The target was the immunity protein Imm1 from Janthinobacterium, or possibly one domain of it. The site considered here consisted mainly of strands and adjoining loops, with a mix of aromatic, aliphatic and acidic side chains.

Target sequence: MRMELNLHGEPHVMDSLLALEQALTEARALAQCELWLTLATDAEQGPALCMLRNGGNAWLMYLSGQDDLSFHSLGDEEADGVCSYLLANGQVDEYPEAWCVEVEQCQRACIAFFRSGGARPAGIAWEAD

The starting design was a 63-residue helical minibinder that could not be placed reliably on the target. All structures and outcomes described here were computed rather than measured.

Starting sequence: MTYEEKHEVAKEFREEAKKLDVEGKVKLLEEYEKKYPMPPIMQYYANRILREKKKEEEEAKKQ

The two are predicted to dock like this:
């Protein structure tokens, strides 16, 4: 399986699970990051997974690709605050705290996306945008 | 701007961009960047447009 990983604006080709795990480790060392996974053979129309992380706060966005469907993760739905994230373009943006999932769970979701060839990761609760 | 509003703007952008060649898409992206914040979904589309532009430039050089 070949995927493209964009780590805070820097593209990387992922042709093994080991490469993905190394990139996720590098991403975790950053204080904040925007990370994208796309299919290397269909990055323009295929599915995509995005993780936004600020420290211990992280959430996921899944894009189905061809049908324009998008989903966000759900964590503690009773949380009523927002979390700020530094985007790869330098902007700071806010998203509901209720969407946050454990960072380790986000990493497992990235691995599941890679292993499945772009399917929406099962271990995450999702809500359609 | 709410997330739903950001999402609707991104959908409008994508529908309009489908009708355009690569240079038209770049112009449209520049217009949207002036009017709207650039959330991750718009960054995703922007990156795809830039990749398409680079592909066309590389193909032109081979002629």
């Amino acid at each position: 399986m070949r995927m493209e990983l964009n780590l805070h604006g820097e593209p990387h080709v992922m042709d093994s699970l080991l490469a993905l795990e190394q990139a996720l480790t590098e991403a975790r060392a950053l204080a904040q990051c925007e990370l994208w996974l796309t299919l290397a053979t269909d990055a323009e129309q295929g599915p995509a997974l995005c993780m936004l992380r600020n420290g211990g706060n992280a959430w996921l966005m899944y894009l189905s690709g061809q049908d324009d469907l998008s989903f966000h993760s759900l964590g503690d739905e009773e949380a009523d605050g927002v979390c700020s994230y530094l985007l790869a373009n330098g902007q700071v943006d806010e998203y509901p705290e209720a969407w946050c999932v454990e960072v380790e769970q986000c990493q497992r979701a990235c691995i599941a996306f890679f292993r499945s060839g772009g399917a929406r990761p099962a271990g995450i609760a999702w809500e359609a945008d | 701007m709410t997330y739903e509003e950001k999402h609707e703007v991104a959908k409008e952008f994508r529908e309009e961009a489908k009708k355009l060649d690569v240079e038209g898409k770049v112009k449209l992206l520049e217009e949207y960047e002036k009017k709207y914040p650039m959330p991750p979904i718009m960054q995703y589309y922007a990156n795809r447009i830039l990749r398409e532009k680079k592909k066309e430039e590389e193909e032109a050089k081979k002629q």

## Variant 1: position 38

Replacing M with A at position 38, in a binder loop, gave a variant that underperformed the starting design in silico. Neither had a reliable binding pose, so contacts could not explain the cost of shortening this side chain.

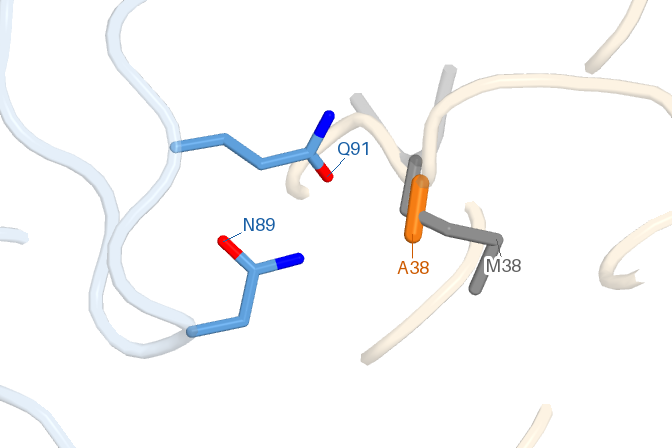
M to A at position 38 near target N89 and Q91, with the old side chain gray, the new one orange and target residues blue. Throughout, dashed lines are the polar contacts of just the one model drawn; the text counts only contacts that most of the models share.

## Variant 2: position 41

I to A at position 41, in the binder's third helix, also underperformed in silico. It removed hydrophobic bulk, but with the placement still uncertain, no particular contact could be blamed.

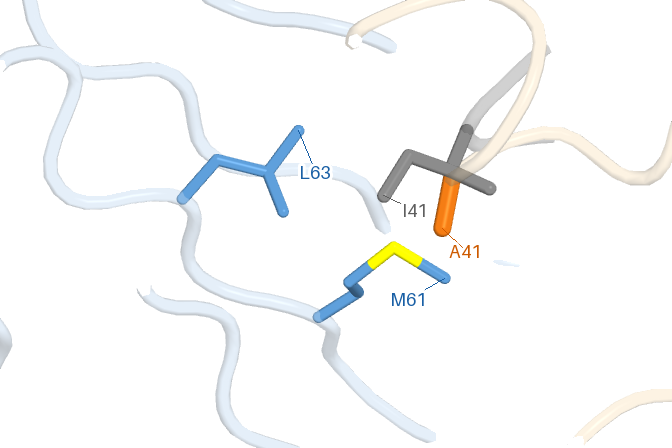
I to A at position 41, with target M61 and L63.

## Variant 3: position 40

With P to E at position 40, the binder underperformed the running best in silico. A rigid ring at the start of the third helix became a flexible acid, and no dependable pose emerged to show why that mattered.

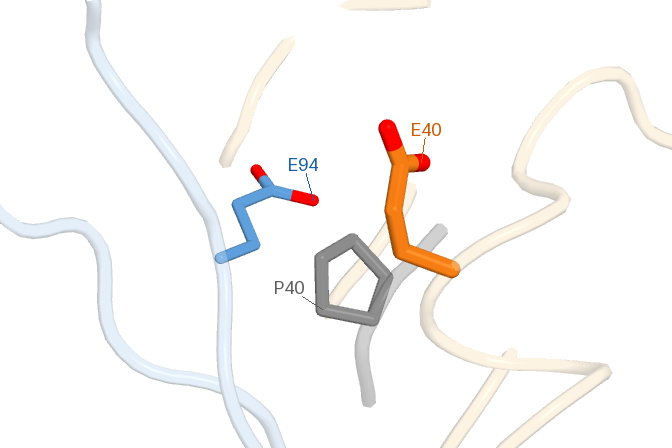
P to E at position 40, with target E94 and the old binder laid onto the new pose.

## Variant 4: position 18

K to Y at position 18 performed about level with the running best in silico. Trading a positive charge for an aromatic ring in the first helix left the pose unresolved, and the replacement was not kept.

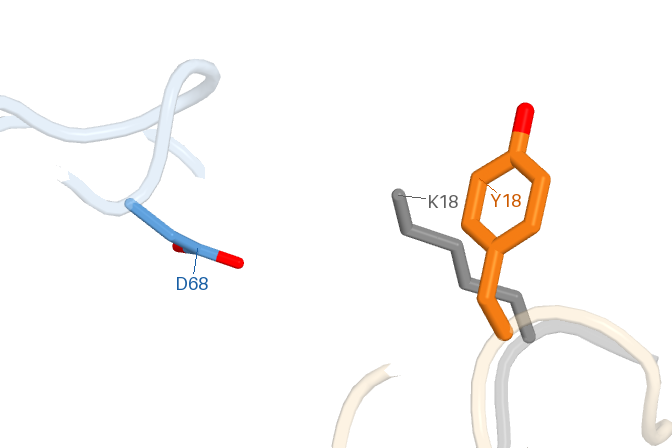
K to Y at position 18, with target D68.

## Variant 5: position 44

The variant carrying Y to V at position 44 underperformed in silico. Valine is smaller than tyrosine and poorly suited to helices, either of which may have mattered in the third helix, but there were no trustworthy contacts to compare.

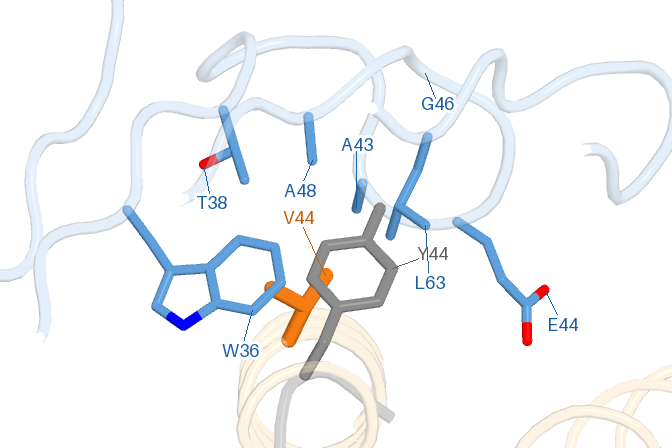
Y to V at position 44, with target residues including W36, G46, A48 and L63.

## Variant 6: position 52

E to K at position 52 made essentially no difference in silico. This charge reversal in the third helix did not settle the binder on the target and was dropped.

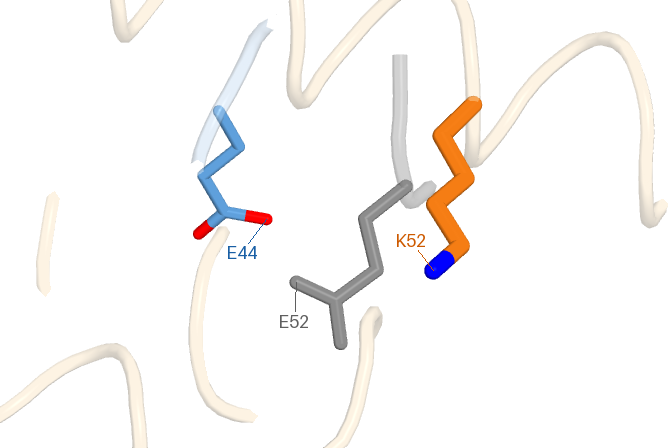
E to K at position 52, with target E44.

## Variant 7: position 3

Y to R at position 3, early in the first helix, underperformed in silico. An aromatic ring gave way to a flexible cation, with no reliable interface to account for the result. The starting design remained the running best.

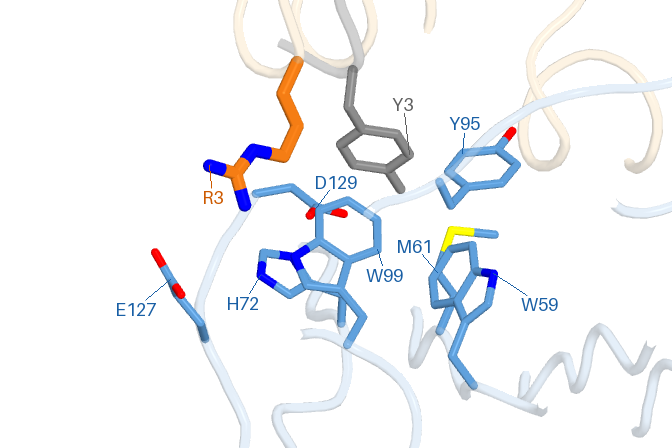
Y to R at position 3, with target residues including Y95, W99 and D129.

## Variant 8: position 48

R to Y at position 48, in the third helix, outperformed the running best in silico by a wide margin. The binder now took up a well-defined pose, in which Y48 lay against target E44 and Q45 and hydrogen-bonded to the backbone of target G46.

Tyrosine offers a flat surface for the aliphatic parts of those side chains, along with a hydroxyl that can pair with exposed backbone. That combination probably anchored the helix to this target loop better than flexible arginine did. This variant became the running best.

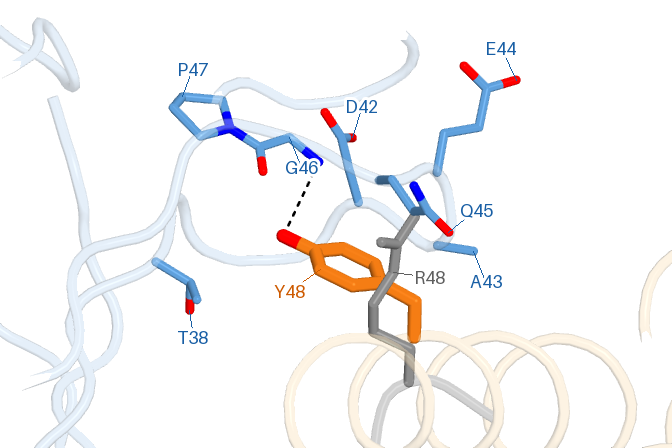
R to Y at position 48, with target T38 and the loop from D42 to P47.

## Variant 9: position 43

Changing Q to E at position 43, in the third helix, made the design underperform in silico. The glutamine had rested against target W36, whereas the similarly sized glutamate brought a negative charge close to target E34, suggesting repulsion. Elsewhere, binder K6 lost its hydrogen bond to the target E94 backbone, binder E33 lost its bond to target N89, and binder P39 left target Y95. Q43 was retained.

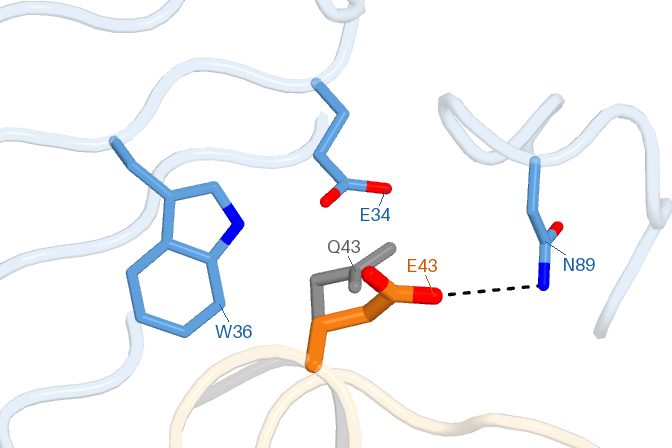
Q to E at position 43, with target E34, W36 and N89.

## Variant 10: position 38

M to A at position 38, now alongside Y48, underperformed heavily in silico. Binder M38 had made a backbone hydrogen bond to target Q91, and with alanine the whole pose became uncertain. Alanine has the same backbone groups, so the methionine side chain may have been holding the loop in a shape that fitted the target.

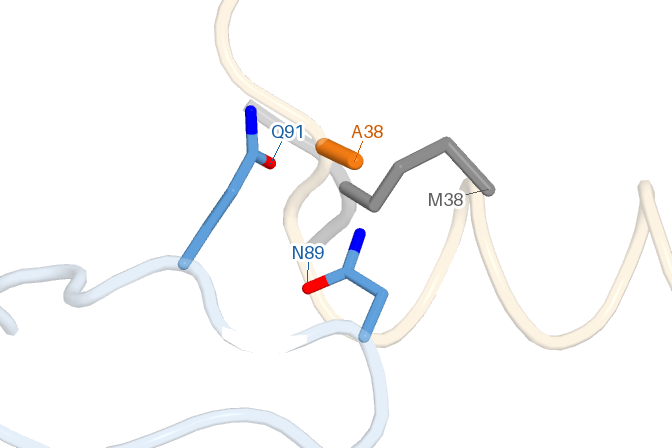
M to A at position 38, with target N89 and Q91.

## Variant 11: position 33

In the second helix, E to T at position 33 roughly matched the running best in silico. The glutamate had made a hydrogen bond to target N89 and a backbone hydrogen bond to target Q91, while threonine made no lasting contact. Binder P39 also left target Y95, but binder M38 came to rest against target N89. Either that new contact compensated or the lost ones contributed little. The running best kept E33.

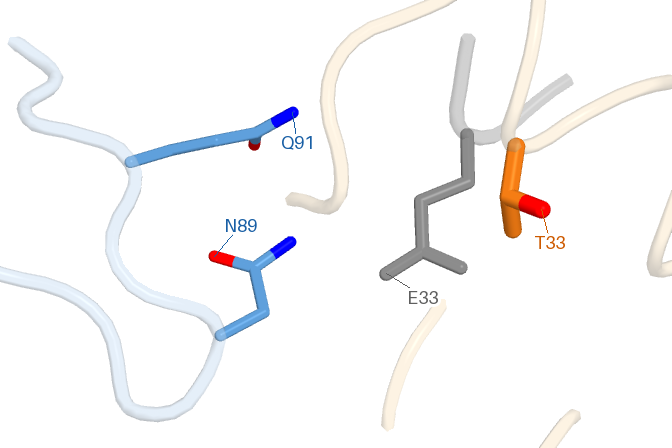
E to T at position 33, with target N89 and Q91.

## Variant 12: position 38

M to D at position 38 greatly underperformed in silico. Where methionine had made its backbone bond to target Q91, aspartate left the binder without a dependable pose. A short, charged side chain apparently supported the loop no better than alanine, pointing to the loss of methionine's hydrophobic bulk as the shared problem.

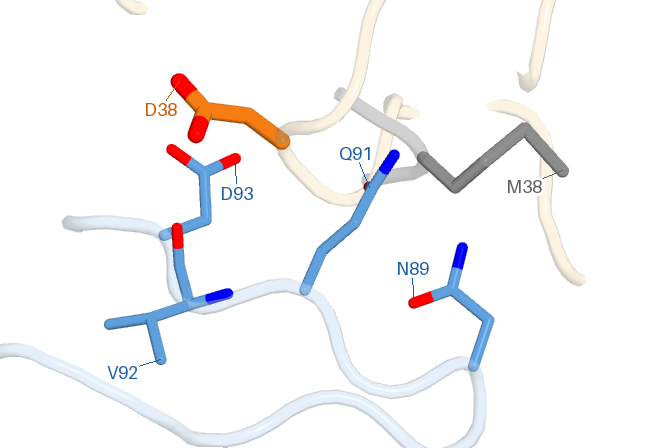
M to D at position 38, laid onto the earlier design's pose, with target N89, Q91, V92 and D93.

## Variant 13: position 7

With H to L at position 7, in the first helix, the binder outperformed the running best in silico. Both side chains touched target D129, and the new contact appeared elsewhere, between binder Y45 and target D68. Leucine favors helices more than histidine does and may have improved how the binder's helices sat together, although the local contacts did not explain the gain. L7 joined Y48 in the running best.

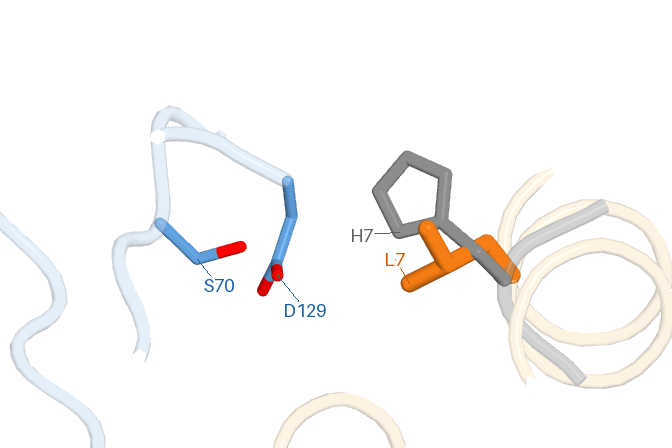
H to L at position 7, with target S70 and D129.

## Variant 14: position 38

On the design carrying L7 and Y48, M to A at position 38 underperformed sharply in silico. This time its backbone hydrogen bond to target Q91 survived, but the bonds from binder K6, E33 and Y36 to target E94, N89 and Q91, respectively, disappeared. Binder I41 met target L63, binder Y48 met target T38, and binder E52 approached the like-charged target E44.

The backbone bond alone was therefore not enough. Methionine seemed to help position the surrounding interface, and it stayed.

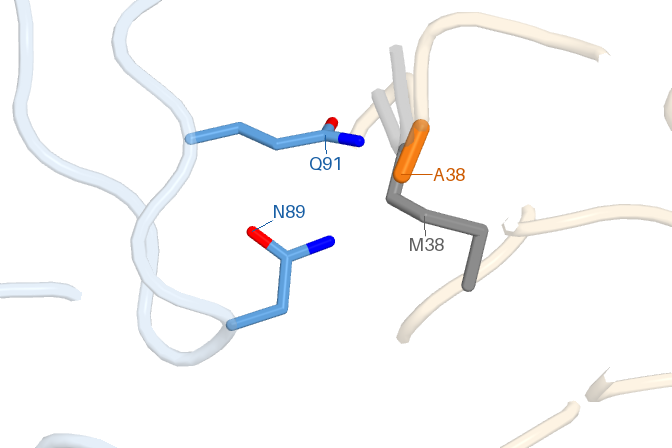
M to A at position 38, with target N89 and Q91.

## Variant 15: position 43

Q to E at position 43, now with L7 present, underperformed in silico by a large margin. The glutamate kept glutamine's contact with target W36 but again sat near target E34. Binder E33 and Y36 lost hydrogen bonds to target N89 and Q91, respectively, and binder Y45 parted from target D68. Charge repulsion was the likeliest cause, since glutamate fared worse with or without the W36 contact.

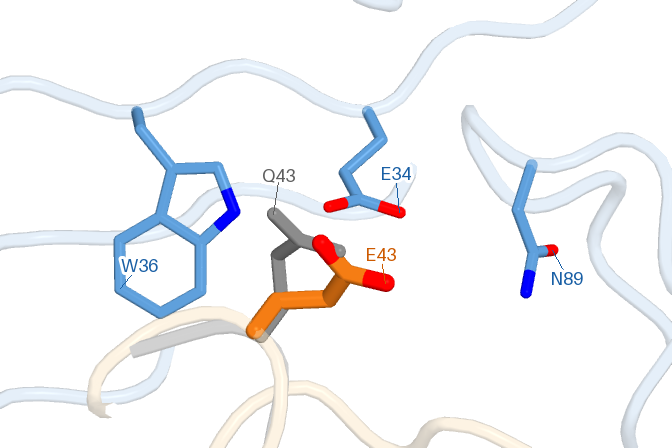
Q to E at position 43, with target E34, W36 and N89.

## Variant 16: position 48

Y to R at position 48 restored the starting residue and underperformed in silico. Arginine still touched target Q45 and formed a salt bridge with target D68, but it lacked tyrosine's contact with target E44 and its bond to the G46 backbone. Binder R14 also lost its hydrogen bond to target Q45, as did binder R51 to the target L39 backbone. Fitting the loop apparently mattered more than adding a charge pair, and Y48 was kept.

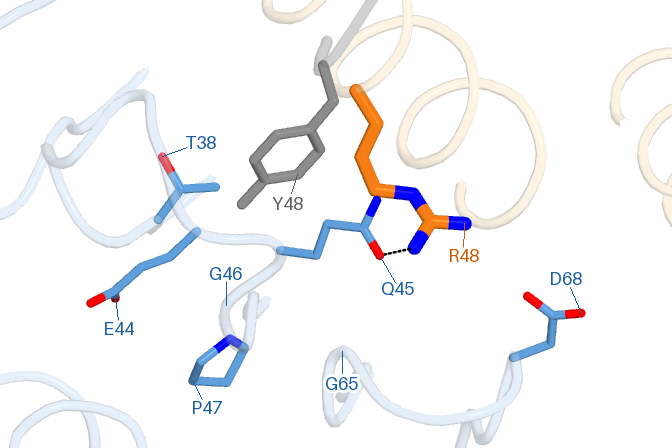
Y to R at position 48, with target residues including E44, Q45, G46 and D68.

## The best design

The overall best was variant 13, which combined R to Y at position 48 with H to L at position 7. It far outperformed the start in silico and had a confidently predicted interface.

Final sequence: MTYEEKLEVAKEFREEAKKLDVEGKVKLLEEYEKKYPMPPIMQYYANYILREKKKEEEEAKKQ

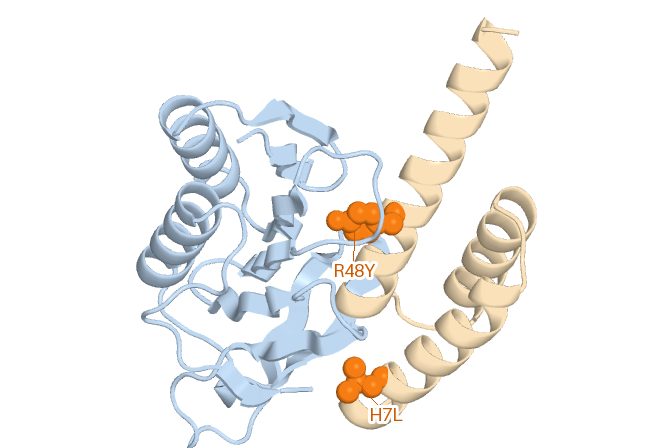
The whole final complex, with the target pale blue, the binder pale orange and the side chains that differ from the start as orange spheres.

## What the predictions favored

In the modelled complex, binder P40 sat in a hydrophobic patch formed by target W36, C50, L52, W59, M61 and Y95. Binder Y44 lay against target W36, Q45, A48 and L63 and hydrogen-bonded to the G46 backbone, while binder Y3 met target Y95, W99 and D129. These contacts argued for keeping the proline and both tyrosines, although their replacements were tested only before a pose emerged. Binder K6, R14 and R51 formed salt bridges with target D93, D68 and E4, respectively, but were never varied.

The predictions most clearly favored a binder with tyrosine at position 48 against the target's E44 to G46 loop, methionine at 38, neutral glutamine at 43 and leucine over histidine at 7. Position 33 tolerated threonine. The choices they disfavored were a short side chain at 38, a negative charge at 43 beside target E34, and arginine in place of the ring at 48.